Student: The nanobody we are discussing covers one face of a DUF4279 domain-containing protein from Cystobacterineae. That face is mostly strands, with an acidic patch beside greasy and aromatic side chains, and loops along its edge. Here are the two chains.
Target: MTHFLNIDLELRGTTGVRELVQALEPSMLVLRVTDTEASLEHREQPQSVEEGLHWLVQVVENLPAEARRHWDACEARTMDVGIQADSQPLATLFPVSRDAMAALLRIGAELLFTVYAPITDRPTRFDGKGA
Starting nanobody: QVQLQESGGGLVQAGGSLRLSCAASGSIFSFLIMGWYRQAPGKEREFVAAITKHSYKVYADSVKGRFTISRDNAKNTVYLQMNSLKPEDTAVYYCAVTDEDDGGKTYWGQGTQVTVSS

Predicted complex (target, then binder):
């Protein structure tokens, strides 16, 4: 079945990324961090895109002022929504309300949808196109 | 560009375990899909397991319940924990990754030999 997976918070910046991640860590699972990039998820599993977006915005809005300055200074702040596609159902809806969109704008975040094609479990022949 | 280095292969007795690793190097970035394929002598390469950036895992039926895929995004590394190994698991195991920047192009490692003796 086509379904929502989770939301990855993707950050890119020049300074302050590690400090920002330290401030996020009480609420976030840190997947990757460098001096200039980070990937995180909320420690709780959201049940919908809408819920996940609101949770992440609330984490950011509760940051101490210094950490919020690091957030605001990022070059990119992306909410990467992961979706696993399937042949059924014929359509699946992932609503994002006006309130969620307004919340994203308050913190200067962008929305990205990553939709994974179905990964077949049948053996496949490789004819050299895997590169 | 992207270079892949597999490790962790070797010779093991049936019923034993191995852990394969594949580290990606080159530009620092996130891979959408990382996975493992295998090829036994005289056979076609077959899918083993894959994991997505959002942690969805897929396994071939022949390895479900015995193999576990995981990834460490901090190290750009994918792992395959192989338990309860059988002689039929003997193959060269190849790492494969899909790069976001190249429109989902797949890169392949050189392979690591896994040999399961009875």
């Amino acid at each position: 079945m086509t379904h929502f997976l989770n939301i990855d918070l993707e950050l890119r910046g020049t300074t302050g990324v590690r400090e920002l991640v330290q401030a996020l860590e009480p609420s976030m699972l840190v997947l990757r961090v460098t001096d200039t990039e980070a990937s995180l998820e909320h420690r709780e599993q959201p049940q919908s895109v809408e819920e996940g977006l609101h949770w992440l915005v609330q984490v950011v809005e509760n940051l101490p002022a210094e950490a919020r300055r690091h957030w605001d200074a990022c070059e990119a702040r992306t909410m990467d929504v992961g979706i696993q596609a399937d042949s059924q159902p014929l359509a699946t809806l992932f609503p994002v309300s006006r309130d969620a969109m307004a919340a994203l704008l308050r913190i200067g975040a962008e929305l990205l949808f990553t939709v994974y094609a179905p990964i077949t479990d049948r053996p496949t022949r490789f004819d050299g196109k895997g590169a | 560009q992207v270079q892949l280095q597999e490790s962790g292969g070797g010779l093991v007795q049936a019923g034993g375990s191995l852990r394969l690793s594949c580290a990606a190097s080159g530009s620092i970035f996130s891979f959408l899909i990382m996975g493992w394929y295998r090829q036994a002598p005289g056979k076609e390469r077959e899918f083993v397991a894959a994991i997505t950036k959002h942690s969805y895992k897929v396994y071939a039926d022949s390895v479900k319940g015995r193999f576990t895929i995981s990834r460490d995004n901090a190290k750009n590394t994918v792992y395959l924990q192989m338990n309860s190994l059988k002689p039929e698991d003997t193959a060269v195991y190849y790492c494969a990754v899909t790069d976001e920047d190249d429109g989902g192009k797949t890169y392949w490692g050189q392979g690591t030999q896994v040999t399961v003796s009875s």
What holds them together at the outset?

Tutor: First, a caution: every structure and outcome here is a computational prediction, and no binding was measured. Residues are numbered sequentially along each chain. In the starting model, CDR2 does most of the work. The nanobody's Lys53 forms salt bridges with target Asp8, Glu10 and Asp80. His54 sits against Leu5, Val81, Gly82 and Tyr116, among others, and hydrogen-bonds to Tyr116 and to the backbone of Asp80 and Gly82. Tyr56 covers His3, Leu5 and Gln84. From CDR1, Leu32 and Ile33 rest on Tyr116, while framework Phe47 touches Ile119. This is our first baseline.

Student: Let's start in CDR2 with Thr52Lys + Val58Ala. Thr52 sits on target Tyr116, and Val58 lies near Ile119. How does the pair fare?

Tutor: It is computed to be unfavorable, so the baseline stays. The model no longer places the nanobody reliably, so no new contacts can be read. Lysine brings a charge to a spot that held a small, neutral side chain, and alanine offers less surface to Ile119. Either might contribute; the pair can't say which.

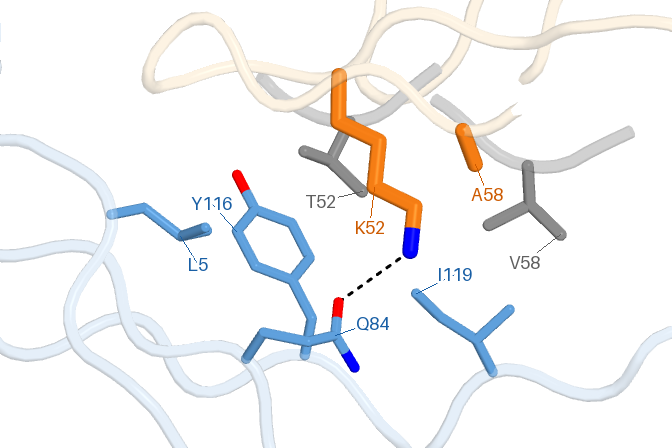
Thr52Lys + Val58Ala near target Leu5, Gln84, Tyr116 and Ile119, with old side chains gray, new ones orange and target residues blue. Throughout, dashed lines are the polar contacts of just the one model drawn; a bond that most other predictions lack is treated as absent in the text.

Student: What about Lys53Ile + Tyr56Asn, which changes the residue facing the acids and its aromatic neighbor?

Tutor: This variant underperforms the baseline in silico and is set aside. Lys53 had its three acidic partners, and Tyr56 covered His3, Leu5 and Gln84. With the substitutions, the predicted complex has no dependable arrangement. A likely reason is that isoleucine carries no charge to answer the acids, though the loss of the tyrosine ring may matter too.

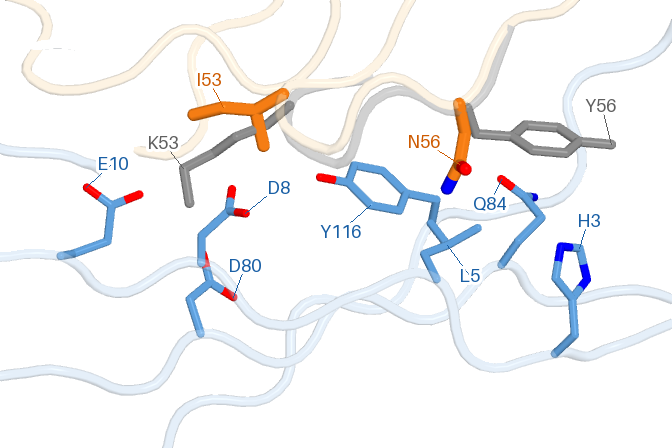
Lys53Ile + Tyr56Asn, laid onto the earlier design's pose, near target His3, Leu5, Asp8, Glu10, Asp80, Gln84 and Tyr116.

Student: Now a single substitution, His54Asn. Both side chains are polar, so does the swap work?

Tutor: It is computed to be unfavorable, and the baseline holds. His54 both packs and hydrogen-bonds in the baseline, whereas the asparagine version yields no trustworthy interface. Asparagine can still hydrogen-bond, but it is smaller and lacks the aromatic ring, which probably leaves Leu5 and Tyr116 less well covered.

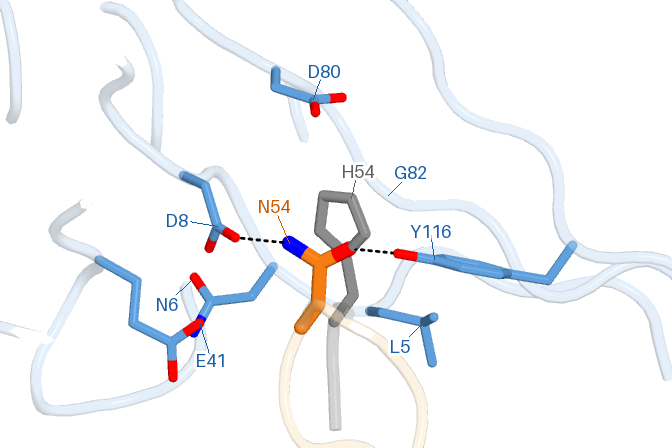
His54Asn near target Leu5, Asn6, Asp8, Glu41, Asp80, Gly82 and Tyr116.

Student: And Lys53Asn + His54Asp, altering both neighbors at once?

Tutor: In silico, this one also falls short of the baseline, which remains in place. The salt bridges from Lys53 and the mixed contacts of His54 are both at stake, and the model can't settle the altered loop on the target. Charge offers a plausible explanation: a positive residue is lost and a negative one added beside Asp8, Glu10 and Asp80.

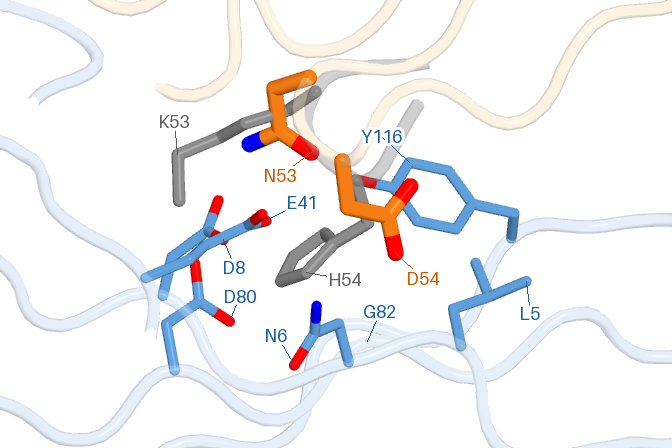
Lys53Asn + His54Asp, laid onto the earlier design's pose, near target Leu5, Asn6, Asp8, Glu41, Asp80, Gly82 and Tyr116.

Student: Consider Tyr56Arg + Val58Thr, further along CDR2. Could arginine replace the tyrosine?

Tutor: The prediction is unfavorable, so neither substitution is kept. Tyr56 lies across His3, Leu5 and Gln84, while Val58 only brushes Ile119. The variant gives no well-defined pose to compare. Arginine is long but charged and not aromatic, perhaps a poorer cover for Leu5; the threonine's share is unknown.

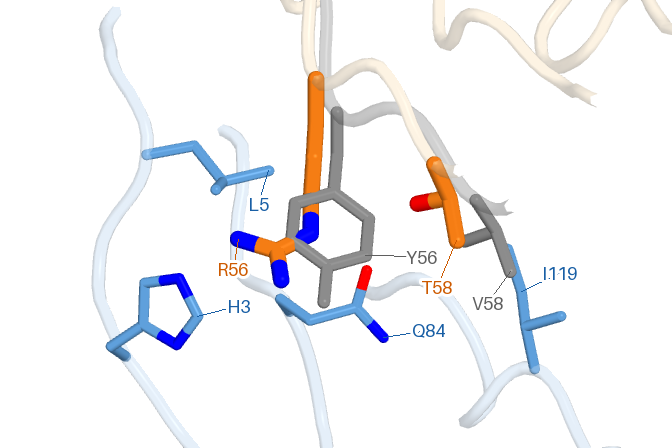
Tyr56Arg + Val58Thr near target His3, Leu5, Gln84 and Ile119.

Student: Suppose position 56 is greasy instead: Tyr56Leu + Tyr107Asn, the second in CDR3.

Tutor: That variant underperforms the baseline in silico and isn't carried forward. Tyr107 had no lasting contact with the target, so the visible change is at Tyr56, where leucine keeps hydrophobic character but loses the ring and its polar group. That may weaken the cover over His3 and Gln84, but the new interface is too uncertain to check.

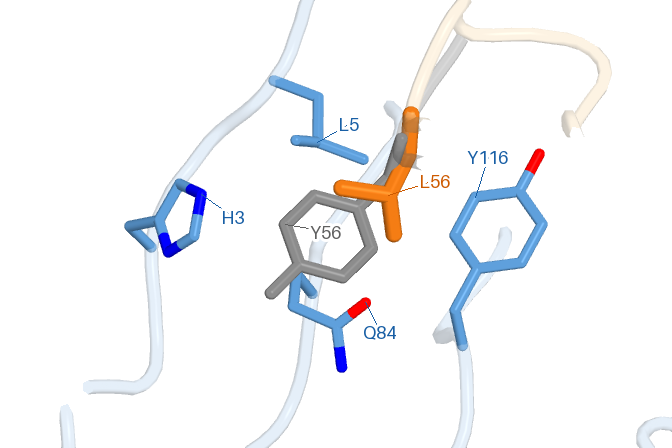
Tyr56Leu, from the variant with Tyr107Asn, near target His3, Leu5, Gln84 and Tyr116.

Student: Turning to CDR1, what does Leu32Arg + Thr106Tyr do? Leu32 rests on Tyr116, and Thr106 is in CDR3.

Tutor: It is computed to be unfavorable, leaving the baseline unchanged. Thr106 made no steady contact before, and the placement of the new tyrosine can't be trusted. At position 32, a charged side chain replaces a greasy one against an aromatic ring, a reasonable suspect but not an isolated cause.

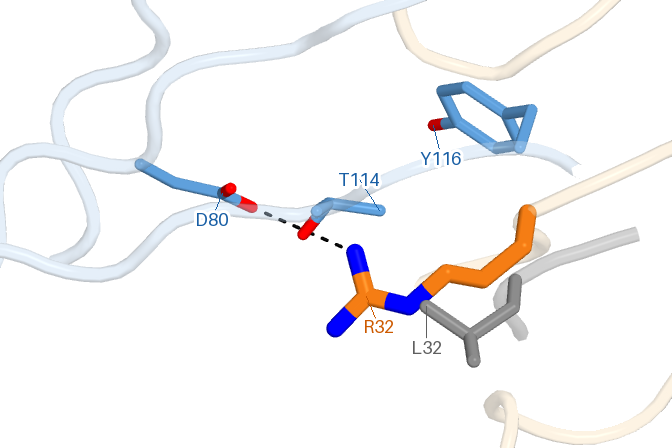
Leu32Arg, from the variant with Thr106Tyr, near target Asp80, Thr114 and Tyr116.

Student: Ala50 is small and just grazes Ile119. Would Ala50Phe fill more space?

Tutor: The larger residue underperforms in silico, and alanine stays. Because this substitution is alone, the result belongs to it. The model finds no reliable placement for the phenylalanine variant. Its bulk may simply be too much for a position where alanine already sits close to the target.

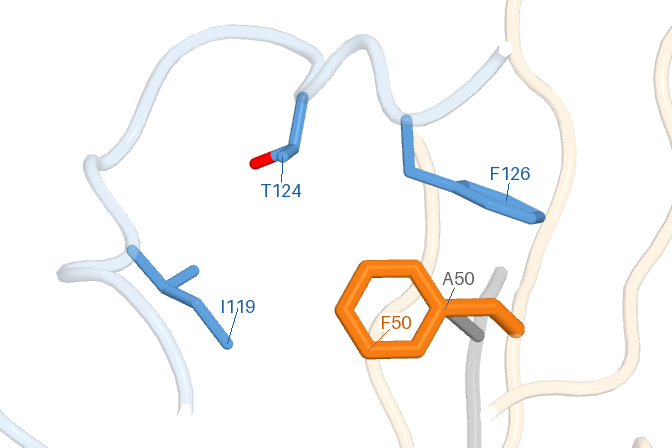
Ala50Phe near target Ile119, Thr124 and Phe126.

Student: Back to position 54, with His54Leu on its own. Is greasy packing enough there?

Tutor: By prediction, no: the variant ranks below the baseline, and histidine remains. Leucine could suit Leu5 and Val81, but its side chain can't hydrogen-bond to Tyr116 or to the backbone of Asp80 and Gly82. That loss is a likely reason, although the variant's own contacts are unresolved.

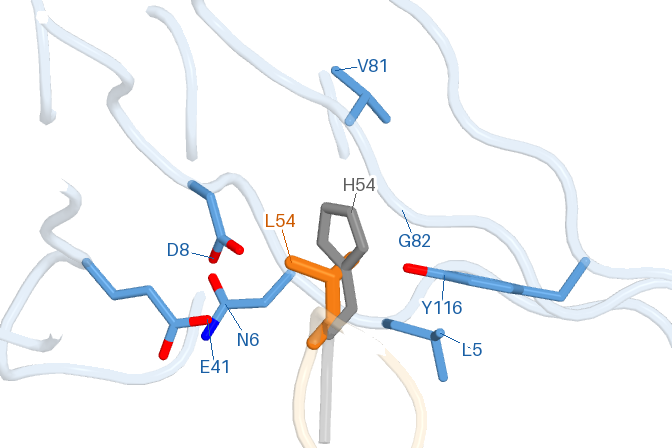
His54Leu, laid onto the earlier design's pose, near target Leu5, Asn6, Asp8, Glu41, Val81, Gly82 and Tyr116.

Student: Next is Phe31Ile + Thr52Asn, one substitution in CDR1 and one in CDR2.

Tutor: This pair outperforms the baseline by a wide margin in silico and becomes the new baseline. Asn52 keeps the packing on Tyr116 and adds a hydrogen bond to Gln84, while His54 gives up its packing on Asp8 and Thr114. Residue 31 has no steady target contact before or after. The new polar contact may help, but the gain belongs to the pair.

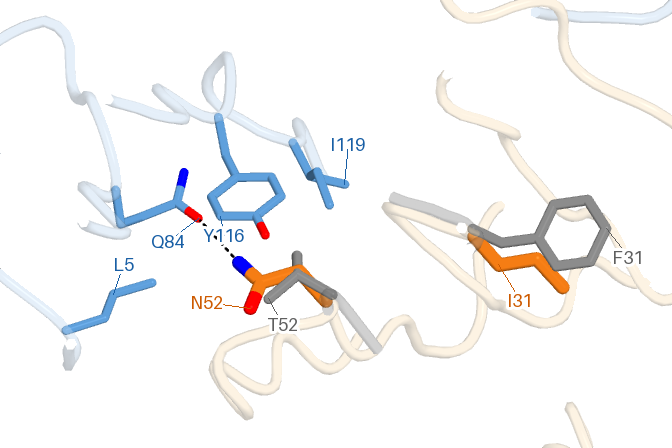
Phe31Ile + Thr52Asn near target Leu5, Gln84, Tyr116 and Ile119.

Student: From that new baseline, what about Ile33Thr + Tyr56Leu?

Tutor: It is computed to be strongly unfavorable, so both original residues stay. Thr33 only grazes Tyr116, where Ile33 packed, and Leu56 keeps Leu5 and Gln84 but loses His3. The pose also shifts: Phe29 gains Arg32 and Glu37, while Phe47 loses Ile119 and Asn52 loses its hydrogen bond to Gln84. Smaller side chains at both positions probably cover the target less well.

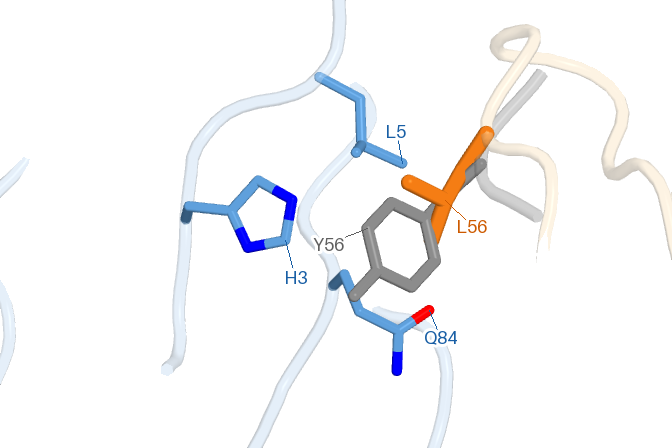
Tyr56Leu, from the variant with Ile33Thr, near target His3, Leu5 and Gln84.

Student: Now Val58Glu + Glu100Arg. That puts a negative charge in CDR2 and swaps one for a positive charge in CDR3.

Tutor: The variant outperforms in silico, and both substitutions carry forward. Residue 58 packs on Ile119 either way, and residue 100 has no steady contact before or after. The pose moves, bringing Ile28 onto Arg32 and Phe29 onto Glu10, and the nanobody's Asp61 is no longer close to the like-charged Asp121. Those contacts don't clearly explain the gain or divide the credit.

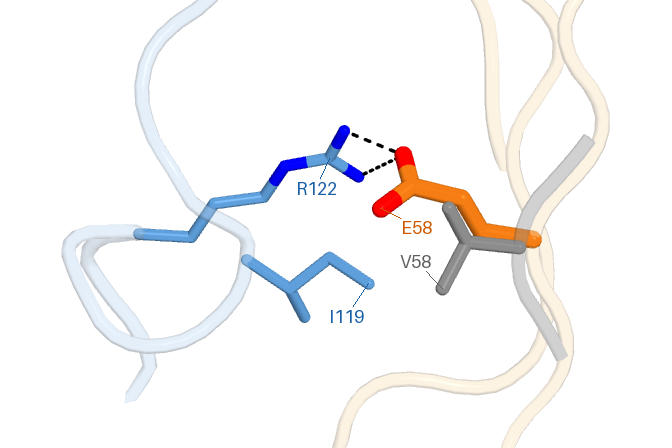
Val58Glu, from the variant with Glu100Arg, near target Ile119 and Arg122.

Student: Ile28 now touches Arg32, so how does Ile28Thr alone turn out?

Tutor: It is computed to be favorable, and threonine joins the baseline. Thr28 itself barely reaches Arg32, but neighboring Phe29 now packs on Arg32, Thr34 and Ala38, giving up Glu10. A smaller, more polar residue at 28 may let the phenylalanine do more of the contact work.

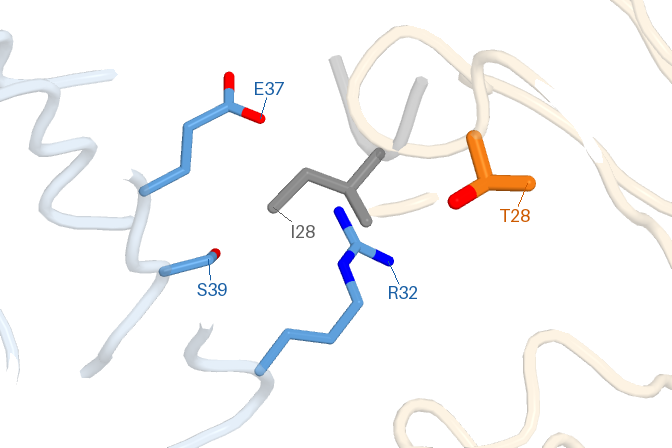
Ile28Thr near target Arg32, Glu37 and Ser39.

Student: Test the new acid, then: Glu58Asn. Does a neutral polar residue serve as well?

Tutor: No, it ranks far below the baseline in silico, and glutamate stays. In the current baseline, Glu58 packs on Pro118 and Ile119 and its side chain hydrogen-bonds to the backbone of Ile119; Asn58 only skims Ile119. His54 gains Asn6 and a hydrogen bond to Glu41 but loses the one to Asp80's backbone, and Asn52 loses Gln84. The shorter side chain probably reaches the loop less well.

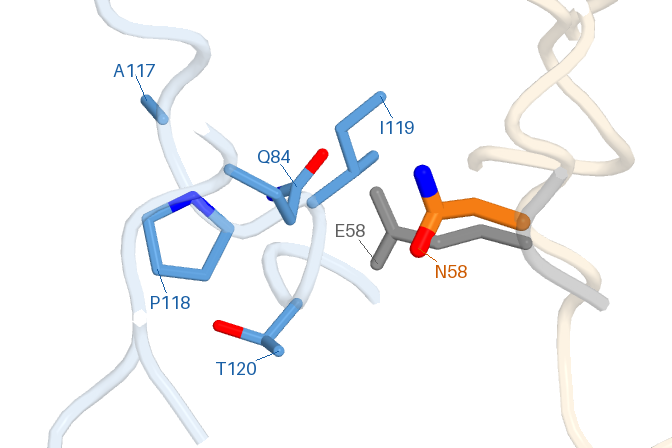
Glu58Asn near target Gln84, Ala117, Pro118, Ile119 and Thr120.

Student: What about Leu32Phe + Lys53Ser, an added ring in CDR1 and a lost charge in CDR2?

Tutor: The pair is computed to be strongly unfavorable and is dropped. Phe32 does pack on Tyr116, which Leu32 hardly met in this baseline. Ser53, however, trades the salt bridges with Asp8, Glu10 and Asp80 for a hydrogen bond to Tyr116. Phe29 also loses Thr34 and Ala38, and Asn52 loses Gln84. The missing positive charge is the likeliest cost, though the pair doesn't prove it.

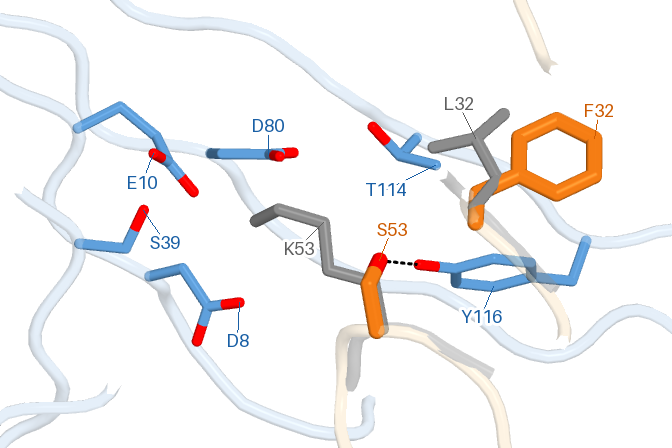
Leu32Phe + Lys53Ser near target Asp8, Glu10, Ser39, Asp80, Thr114 and Tyr116.

Student: And Lys53Glu + His54Leu, which reverses the charge beside the acids?

Tutor: It underperforms badly in silico, and the baseline is kept. The salt bridges and the hydrogen bonds of His54 are both put at risk, and the predicted pose is too unsure to show any replacements. Glutamate facing three acids should repel them, a plausible reason alongside the loss of histidine's polar contacts.

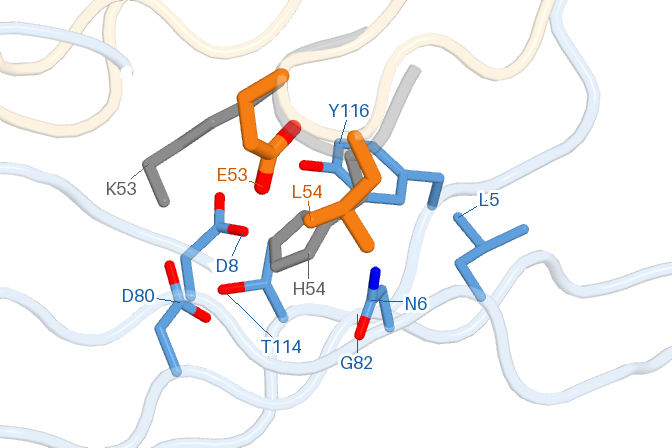
Lys53Glu + His54Leu, laid onto the earlier design's pose, near target Leu5, Asn6, Asp8, Asp80, Gly82, Thr114 and Tyr116.

Student: How about Phe29Arg + His54Ser, touching both CDR1 and CDR2?

Tutor: This variant is computed to be far less favorable than the baseline, which stands. Phe29 packs on Arg32, Thr34, Glu37 and Ala38, and His54 anchors the center; with both changed, the model loses a reliable interface. Arginine would place a positive charge near Arg32, and serine is much smaller than histidine. Either could hurt.

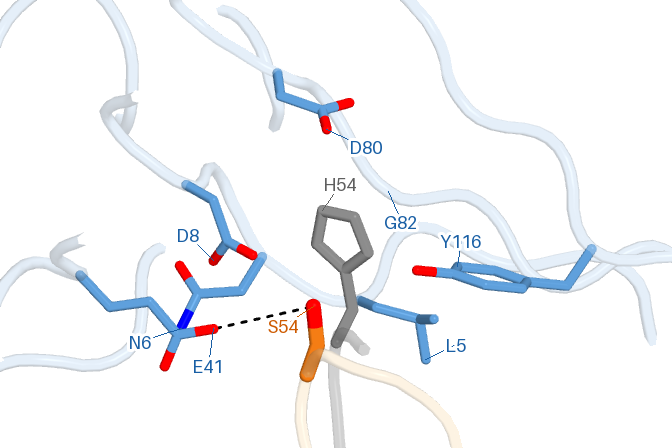
His54Ser, from the variant with Phe29Arg, near target Leu5, Asn6, Asp8, Glu41, Asp80, Gly82 and Tyr116.

Student: So which design ends up best?

Tutor: The one completed by Ile28Thr. It also carries Phe31Ile, Thr52Asn, Val58Glu and Glu100Arg, and is predicted to be far better than the start.
Final nanobody: QVQLQESGGGLVQAGGSLRLSCAASGSTFSILIMGWYRQAPGKEREFVAAINKHSYKEYADSVKGRFTISRDNAKNTVYLQMNSLKPEDTAVYYCAVTDRDDGGKTYWGQGTQVTVSS

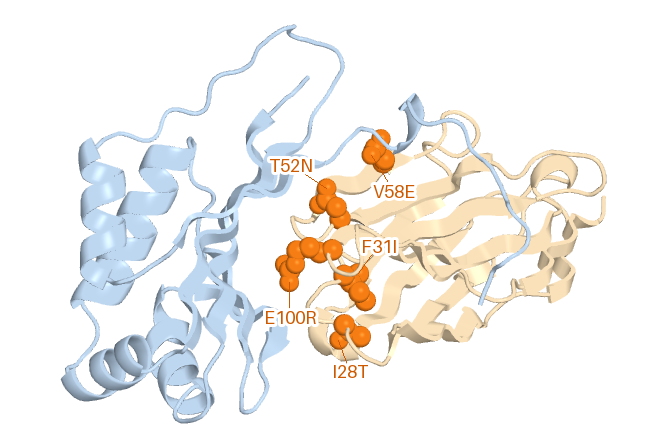
The whole final complex, target pale blue and nanobody pale orange, with the side chains that differ from the start as orange spheres.

Student: What, then, does this target want from a binder?

Tutor: The predictions favor a positive residue at 53, facing Asp8, Glu10 and Asp80. Isoleucine, asparagine, serine and glutamate all do worse there, though always alongside another substitution. Position 54 favors histidine, which combines packing with hydrogen bonds; asparagine and leucine each fail alone. Tyrosine suits 56, over His3, Leu5 and Gln84, but its replacements were only tested in pairs.

At 52, a small, neutral polar residue looks best: asparagine reaches Gln84 and Tyr116, though it arrived with Phe31Ile. At 58, glutamate clearly beats asparagine near Pro118 and Ile119, while its gain over valine is shared with Glu100Arg. In CDR1, threonine at 28 is favored on its own evidence, and an aromatic residue at 29 and a greasy one at 33 look worth keeping, on paired evidence only.

What to avoid is negative charge beside the acidic patch, bulk at 50, and trading His54 for a residue that only packs or only hydrogen-bonds. All of this remains a set of predictions until binding is measured.